# Designing an antibody Fv against the WW domain-binding protein 2 GRAM domain

The target is the GRAM domain of human WW domain-binding protein 2.

Target sequence: MALNKNHSEGGGVIVNNTESILMSYDHVELTFNDMKNVPEAFKGTKKGTVYLTPYRVIFLSKGKDAMQSFMMPFYLMKDCEIKQ

Starting Fv, numbered sequentially along each chain: VH: EVQLVESGGGLVQPGGSLRLSCAASGFTLSSYTMNWVRQAPGKGLEWVGEINNYDDITTTHYAESVKGRFTISRDDSKNSLYLQMNSLKTEDTAVYYCARSARVLGPDRSSIFFMDPWGQGTTVTVSS VL: DIVMTQTPLSLSVTPGQPASISCKSSQSLVDSLGYSLLNWVLQKPGQSPQRLIYEASKRYSGVPDRFSGSGSGTDFTLKISRVEAEDVGVYYCMQVLGLLTFGQGTKLEIK

Predicted starting complex, target first:
Amino acid sequence: MALNKNHSEGGGVIVNNTESILMSYDHVELTFNDMKNVPEAFKGTKKGTVYLTPYRVIFLSKGKDAMQSFMMPFYLMKDCEIKQ
Amino acid sequence: EVQLVESGGGLVQPGGSLRLSCAASGFTLSSYTMNWVRQAPGKGLEWVGEINNYDDITTTHYAESVKGRFTISRDDSKNSLYLQMNSLKTEDTAVYYCARSARVLGPDRSSIFFMDPWGQGTTVTVSS
Amino acid sequence: DIVMTQTPLSLSVTPGQPASISCKSSQSLVDSLGYSLLNWVLQKPGQSPQRLIYEASKRYSGVPDRFSGSGSGTDFTLKISRVEAEDVGVYYCMQVLGLLTFGQGTKLEIK
Repeated sequence: MALNKNHSEGGGVIVNNTESILMSYDHVELTFNDMKNVPEAFKGTKKGTVYLTPYRVIFLSKGKDAMQSFMMPFYLMKDCEIKQ
Repeated sequence: EVQLVESGGGLVQPGGSLRLSCAASGFTLSSYTMNWVRQAPGKGLEWVGEINNYDDITTTHYAESVKGRFTISRDDSKNSLYLQMNSLKTEDTAVYYCARSARVLGPDRSSIFFMDPWGQGTTVTVSS
Repeated sequence: DIVMTQTPLSLSVTPGQPASISCKSSQSLVDSLGYSLLNWVLQKPGQSPQRLIYEASKRYSGVPDRFSGSGSGTDFTLKISRVEAEDVGVYYCMQVLGLLTFGQGTKLEIK
């Protein structure tokens, strides 16, 4: 996973040459729960856009916070659930 | 100022090996896609391959003409890109460039691909 | 691999006259979000390639207005409305949908 490595100065998402964007969703909230000893950038709820590629999920914050972008590759993701 | 400088070109016999280097300055090489592109004498540009980084995972892709013979690597401590060329053929004779690239999806829904800087190139001649 | 075919391969133009270069891809260059992933680059004599057009029709900063790109899908055109001496070089189309591939190049000369 990576913090602040996938955003451009102009607010766009940076991906590799051949990396497709499969989907994007605006108005997403990102919160990190049940974390101890985490950097300040992970605290609180972030509002932004999620981008889905074949390899990873990339979140771009639209808010003014220390997390401008957050990337999680699929091979590190476990116990995914959808709750309605 | 962002710069790329290639080195390691020279004369080599068919079947031989050669290692090219590309030193980057003014930016962190591992944050971008790095490419090798070649140009045979009097011919057009041909993409050779790329090296990407997805967090801890490095991926490489190659043109069919070089797959199995060429290997791209990088050394983050030296901010340098390498091309190891094995089993060289006369058709591998070219000027070899390294180039930085990235694809940016902007908030205005533009898809900007940029490929800069390019190095000055290093010449590889494969001849008996 | 996506094959890019340029025509003509060579073009000789009187200064001040227009020039037109065609580029065809072996498959559509429109991605899942609707972007046309075709770039144009220029290699001037003795220089490394330089960027001109992205997304089929958009100029990079600093590229003169006389350069324009058009097309979508598989058929693309680069036009120079009034050729100047500084425009000599080899023009390449390049697809960026998959692993990068270039057209053969079009050599532009002044006659």

All structures and outcomes here are predicted rather than measured, so real binding may differ.

## CDR-H1 and CDR-H2

Problem 1. What does VH T33W do in CDR-H1?

Solution. The design ranks lower. Threonine hydrogen-bonds to target N16, whereas the tryptophan variant cannot be placed reliably on the target. A large ring probably suits this polar site less well than a small hydroxyl-bearing side chain. The starting design remains the baseline.

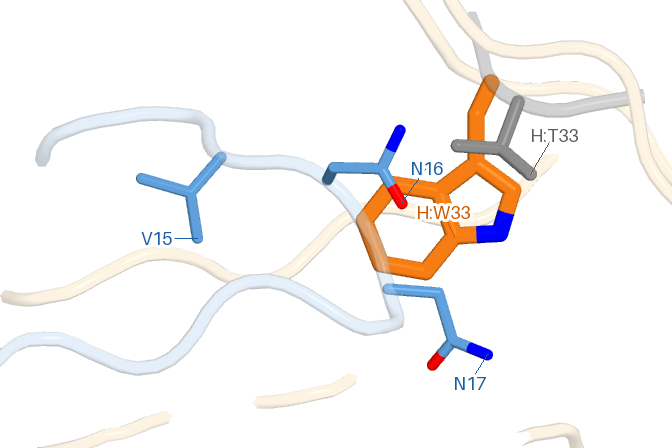
VH T33W near target V15, N16 and N17, with the old side chain gray, the new one orange and target residues blue. Dashes in these pictures mark polar contacts in a single prediction; only those that persist from model to model count as bonds in the text.

Problem 2. How does VH E50S, in CDR-H2, compare?

Solution. It ranks about the same and is not kept. Glutamate only grazes target N17 and T18, and serine makes no lasting contact. New hydrogen bonds from other VH residues to target N17, T18 and Y75 may offset lost packing on target M71 and V13.

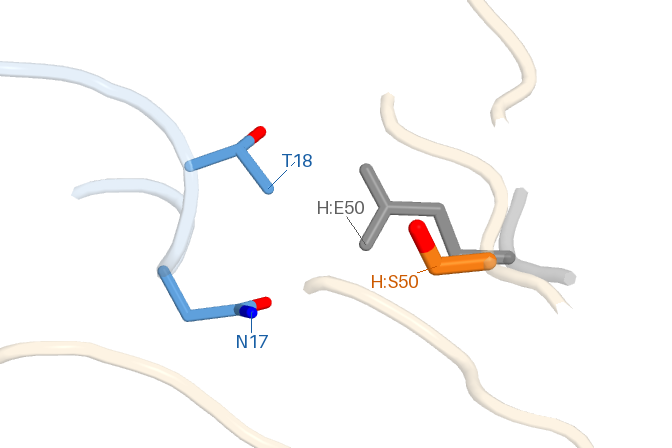
VH E50S beside target N17 and T18.

## CDR-L1 and CDR-H1

Problem 3. What follows from VL S32N in CDR-L1?

Solution. The Fv is predicted to bind more tightly and becomes the baseline. Serine hydrogen-bonds to the backbone of target I21, while asparagine merely brushes that residue, so these contacts do not explain the gain.

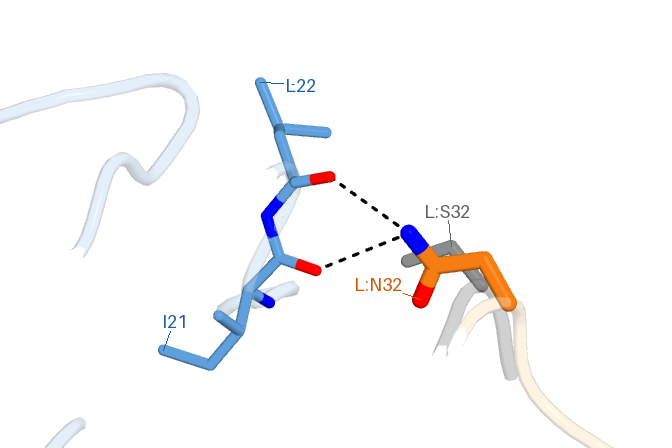
VL S32N beside target I21 and L22.

Problem 4. On this baseline, how does VH T33Y fare?

Solution. Predicted binding is weaker, and threonine stays. It now hydrogen-bonds to both target N16 and the backbone of N17, whereas tyrosine yields no trustworthy pose. Keeping a hydroxyl is apparently insufficient when it sits at the far end of a ring.

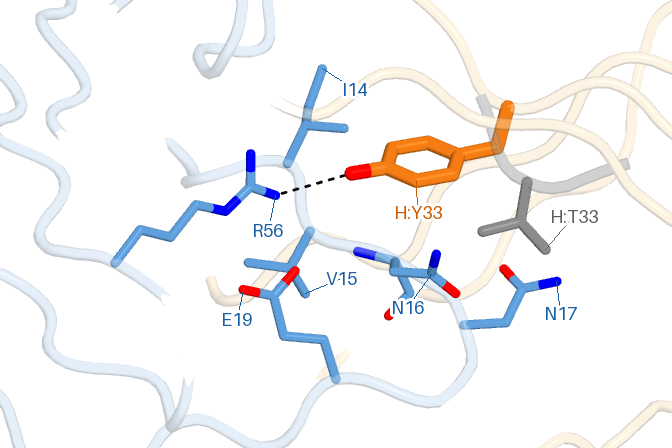
VH T33Y with target I14 to N17, E19 and R56.

## CDR-H3 and the surrounding loops

Problem 5. What happens when CDR-H3 takes VH V104W, P107S and F113S together?

Solution. The design ranks far lower and is discarded. The original residues rest against target G12, G11 and N17, respectively, and the variant has no dependable pose. Added bulk, a more flexible loop or the missing phenyl ring could each contribute, but this round cannot separate them.

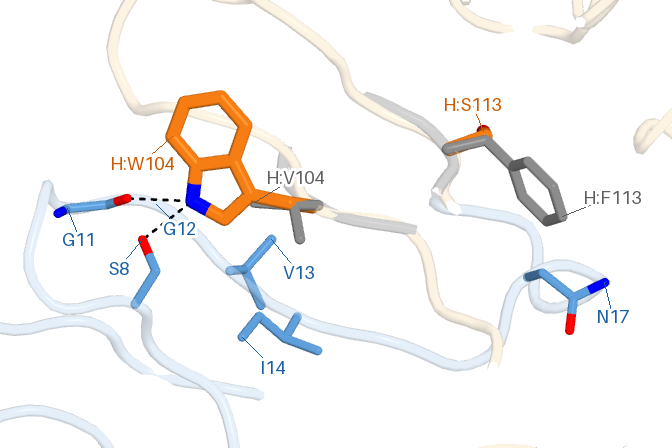
VH V104W and F113S with target S8, G11 to I14 and N17.

Problem 6. How do VH N52T, VH L105F and VL L33I perform together?

Solution. They rank lower, and none is kept. Locally, little looks amiss: VH T52 hydrogen-bonds to target N16 where asparagine packed, VH F105 keeps the backbone pairing with target V13 while trading Y51 packing for V15, and VL I33 lies against target S20 and I21. However, VH T33 and Y54 lose their hydrogen bonds to target N16, which may outweigh new bonds to target E9 and Y75. No single change can be blamed.

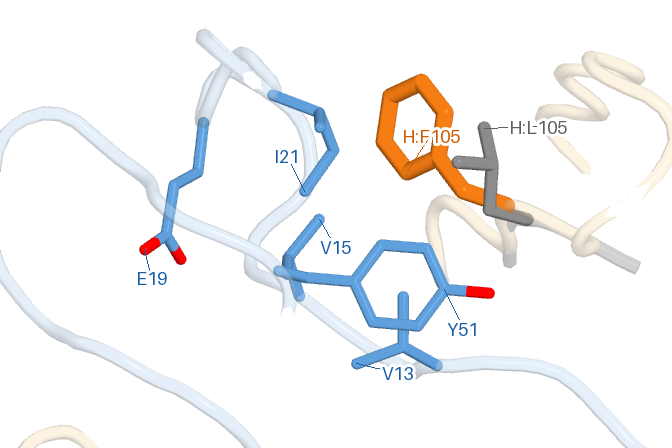
VH L105F among target V13, V15, E19, I21 and Y51.

## CDR-H2 and CDR-L2

Problem 7. What is the effect of VH Y54H in CDR-H2?

Solution. The Fv is predicted to bind more weakly, so tyrosine stays. Tyrosine hydrogen-bonds to target N16 and spreads across N16, E19, Y55 and R56. Histidine keeps the bond but loses the packing on target E19 and R56, suggesting that its smaller ring covers too little of this surface.

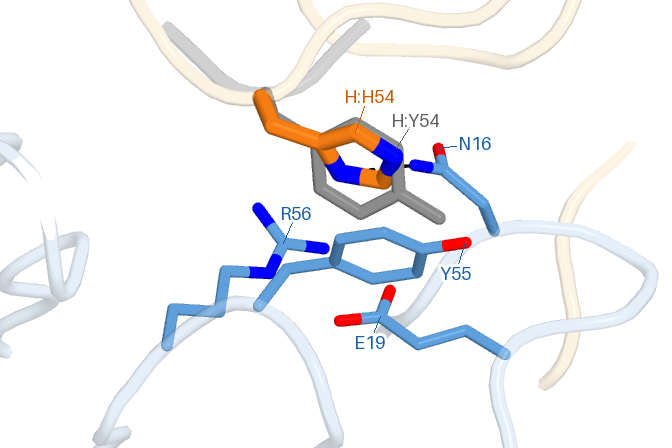
VH Y54H with target N16, E19, Y55 and R56.

Problem 8. Further along the loop, what does VH I57H do?

Solution. The ranking is essentially unchanged, and the baseline stands. Both side chains lie against target Y75, whose ring seems to accept either partner. Elsewhere, hydrogen bonds form to target R56, Y75 and N17 while VH Y54 loses its packing on target E19, with no net benefit.

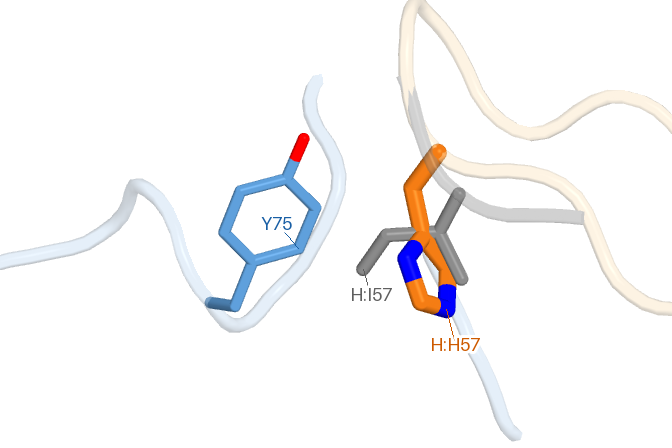
VH I57H beside target Y75.

Problem 9. Where does VL Y60F, in CDR-L2, rank?

Solution. It is about level with the baseline and is not adopted. Neither ring touches the target consistently, which probably makes the hydroxyl dispensable. VH N35 and S101 gain hydrogen bonds to target N17 without moving the ranking.

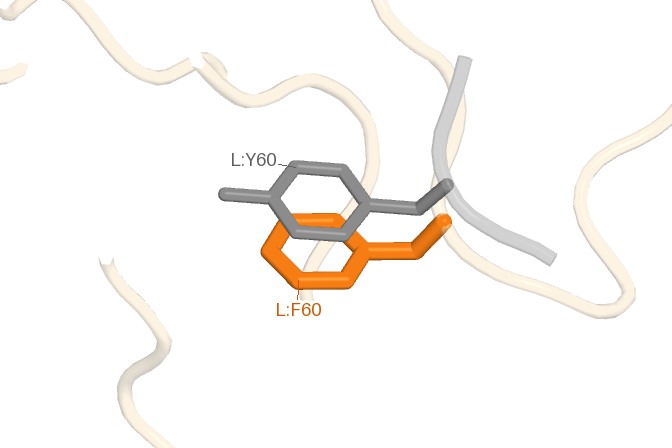
VL Y60F, with no target residue near enough to draw.

## The loops facing target N16 to L22

Problem 10. What comes of combining VH T33W, N35S and D56V?

Solution. Binding is expected to weaken, and the set is dropped. VH W33 packs against target N16 and N17 in place of threonine's hydrogen bonds. VH position 35 has no stable contact either way, and V56 leans on target Y75, which aspartate only skimmed. The result fits the earlier preference for VH T33, although the other changes may contribute.

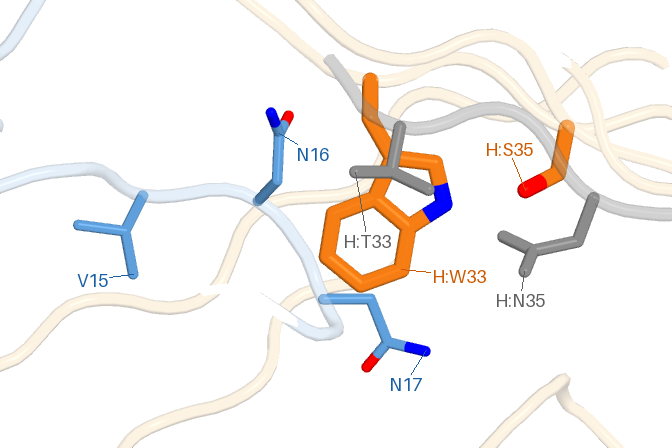
VH T33W and N35S near target V15, N16 and N17.

Problem 11. How does the Fv respond to VH I112E with VL N32P and Y35H?

Solution. Its rank holds about steady, so the baseline is retained. VL P32 packs against target L22, replacing a faint touch on I21, while the other changed positions have no persistent contact before or after. The pose shifts: VH F27 and Y32 engage target E9 as VH T33, N52 and Y54 lose contacts with target N16. These effects may cancel.

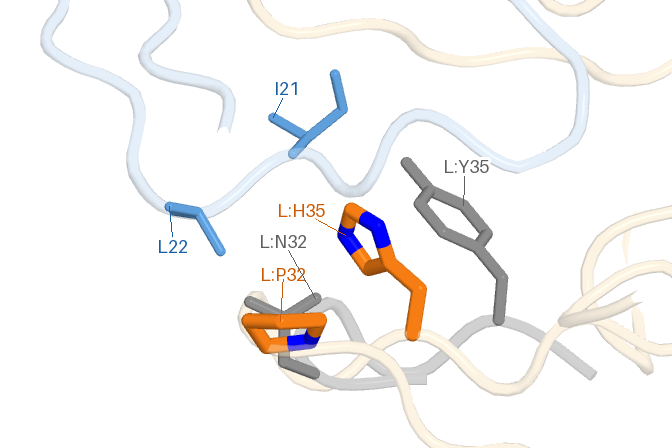
VL N32P and Y35H with target I21 and L22.

Problem 12. What does VH Y54R do?

Solution. It ranks lower and is set aside. Arginine hydrogen-bonds to and packs against target Y55 but gives up tyrosine's contacts with target N16, E19 and R56. VH T33 also loses its bond to target N16. Together with the histidine result, this suggests that a broad aromatic ring suits the patch.

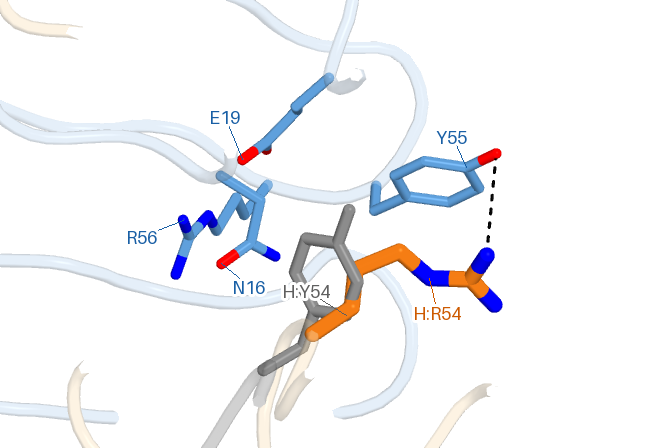
VH Y54R with target N16, E19, Y55 and R56.

Problem 13. What happens when VH N52F accompanies VH I112E and VL Y35H?

Solution. The design is predicted to bind more tightly, and all three changes enter the baseline. Phenylalanine extends asparagine's packing on target N16 to the nonpolar V15, while VH E112 and VL H35 make no steady contact. The pose shifts, bringing hydrogen bonds from VH S31, E50 and D55 to target N6, N16 and Y75, respectively, as VH Y54 releases target N16 and E19.

Comparison with round 11 points toward the phenylalanine, perhaps because it buries more nonpolar surface. That round also carries VL N32P, however, so VH N52F is never isolated.

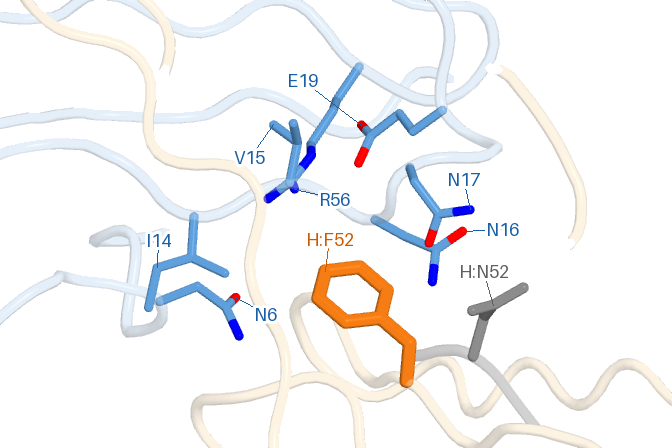
VH N52F with target N6, I14 to N17, E19 and R56.

## CDR-H1 and CDR-H3

Problem 14. How does VH L29F, in CDR-H1, fare?

Solution. It ranks higher and is carried forward. Neither side chain holds a contact with the target, but neighboring VH T28 gains hydrogen bonds to target E9 and VH S31 settles against target N6. A bond from the VL G98 backbone to target N17 is lost. The larger ring may act indirectly by repositioning the loop.

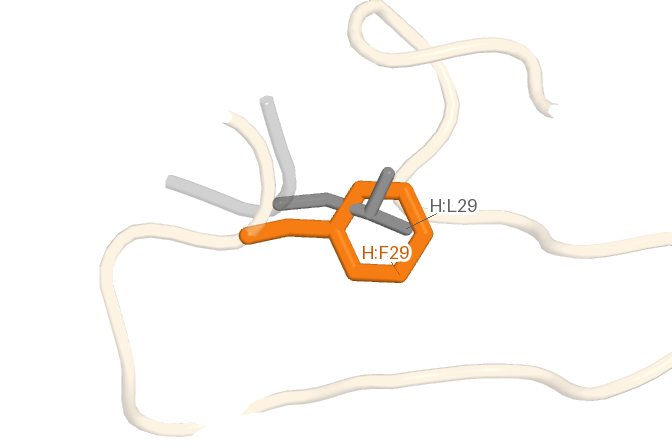
VH L29F, with no target residue within drawing range.

Problem 15. What results from VH P107T in CDR-H3?

Solution. Modelled binding is weaker, so proline stays. Both residues hydrogen-bond through their backbone to target T49 and pack against L60 and K62, leaving no local explanation. Farther away, VH T28 and Y32 lose contacts with target E9, while others form with target K5, N6 and S8. Proline's rigidity may help maintain the overall pose.

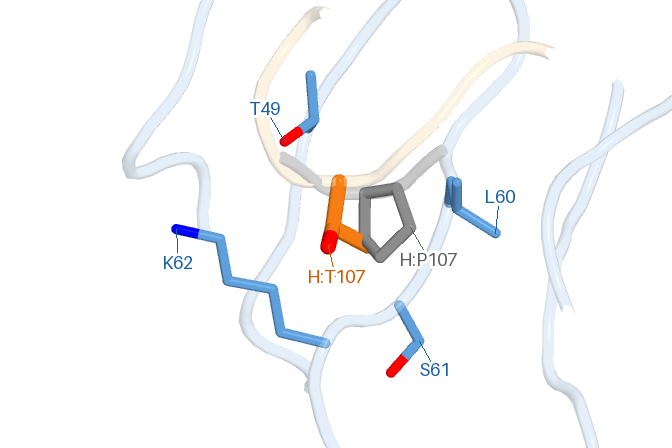
VH P107T with target T49, L60, S61 and K62.

## What this target wants from a binder

The best design comes from round 14 and ranks far higher than the start. It carries VH L29F, N52F and I112E with VL S32N and Y35H.

Its sequence: VH: EVQLVESGGGLVQPGGSLRLSCAASGFTFSSYTMNWVRQAPGKGLEWVGEIFNYDDITTTHYAESVKGRFTISRDDSKNSLYLQMNSLKTEDTAVYYCARSARVLGPDRSSEFFMDPWGQGTTVTVSS VL: DIVMTQTPLSLSVTPGQPASISCKSSQSLVDNLGHSLLNWVLQKPGQSPQRLIYEASKRYSGVPDRFSGSGSGTDFTLKISRVEAEDVGVYYCMQVLGLLTFGQGTKLEIK

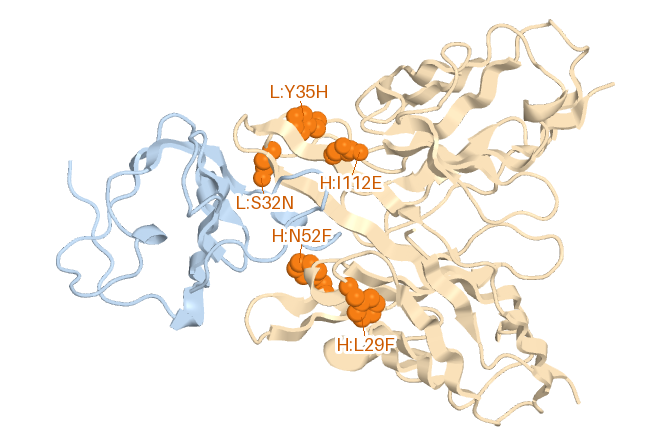
The whole final complex, with the target pale blue, the binder pale orange and side chains that differ from the start as orange spheres.

The predictions favor a binder built around target V13 to N17. VH R103 and L105 pair backbone to backbone with target V15 and V13. Nonpolar side chains cover the surroundings: VH F52 on target I14 to N16, VH L105 on target V15, I21 and Y51, and VH F113 on target N17. Polar VH T33, N35, E50, T59 and S101 supply hydrogen bonds to target N16 or N17.

Around this center, the favored design has tyrosine at VH 54 against target Y55, R56 and M71, proline at VH 107 against target L60 and K62, and asparagine at VL 32, which in the final pose bonds to the target I21 backbone. Phenylalanine at VH 29 appears to help CDR-H1 engage target N6 and E9. VH 57 tolerates isoleucine or histidine against target Y75.

The predictions argue against large rings at VH 33, histidine or arginine at VH 54, threonine at VH 107, and the combination of VH V104W, P107S and F113S. They also favor judging a change across the whole interface, since a new local contact can come with losses in another loop.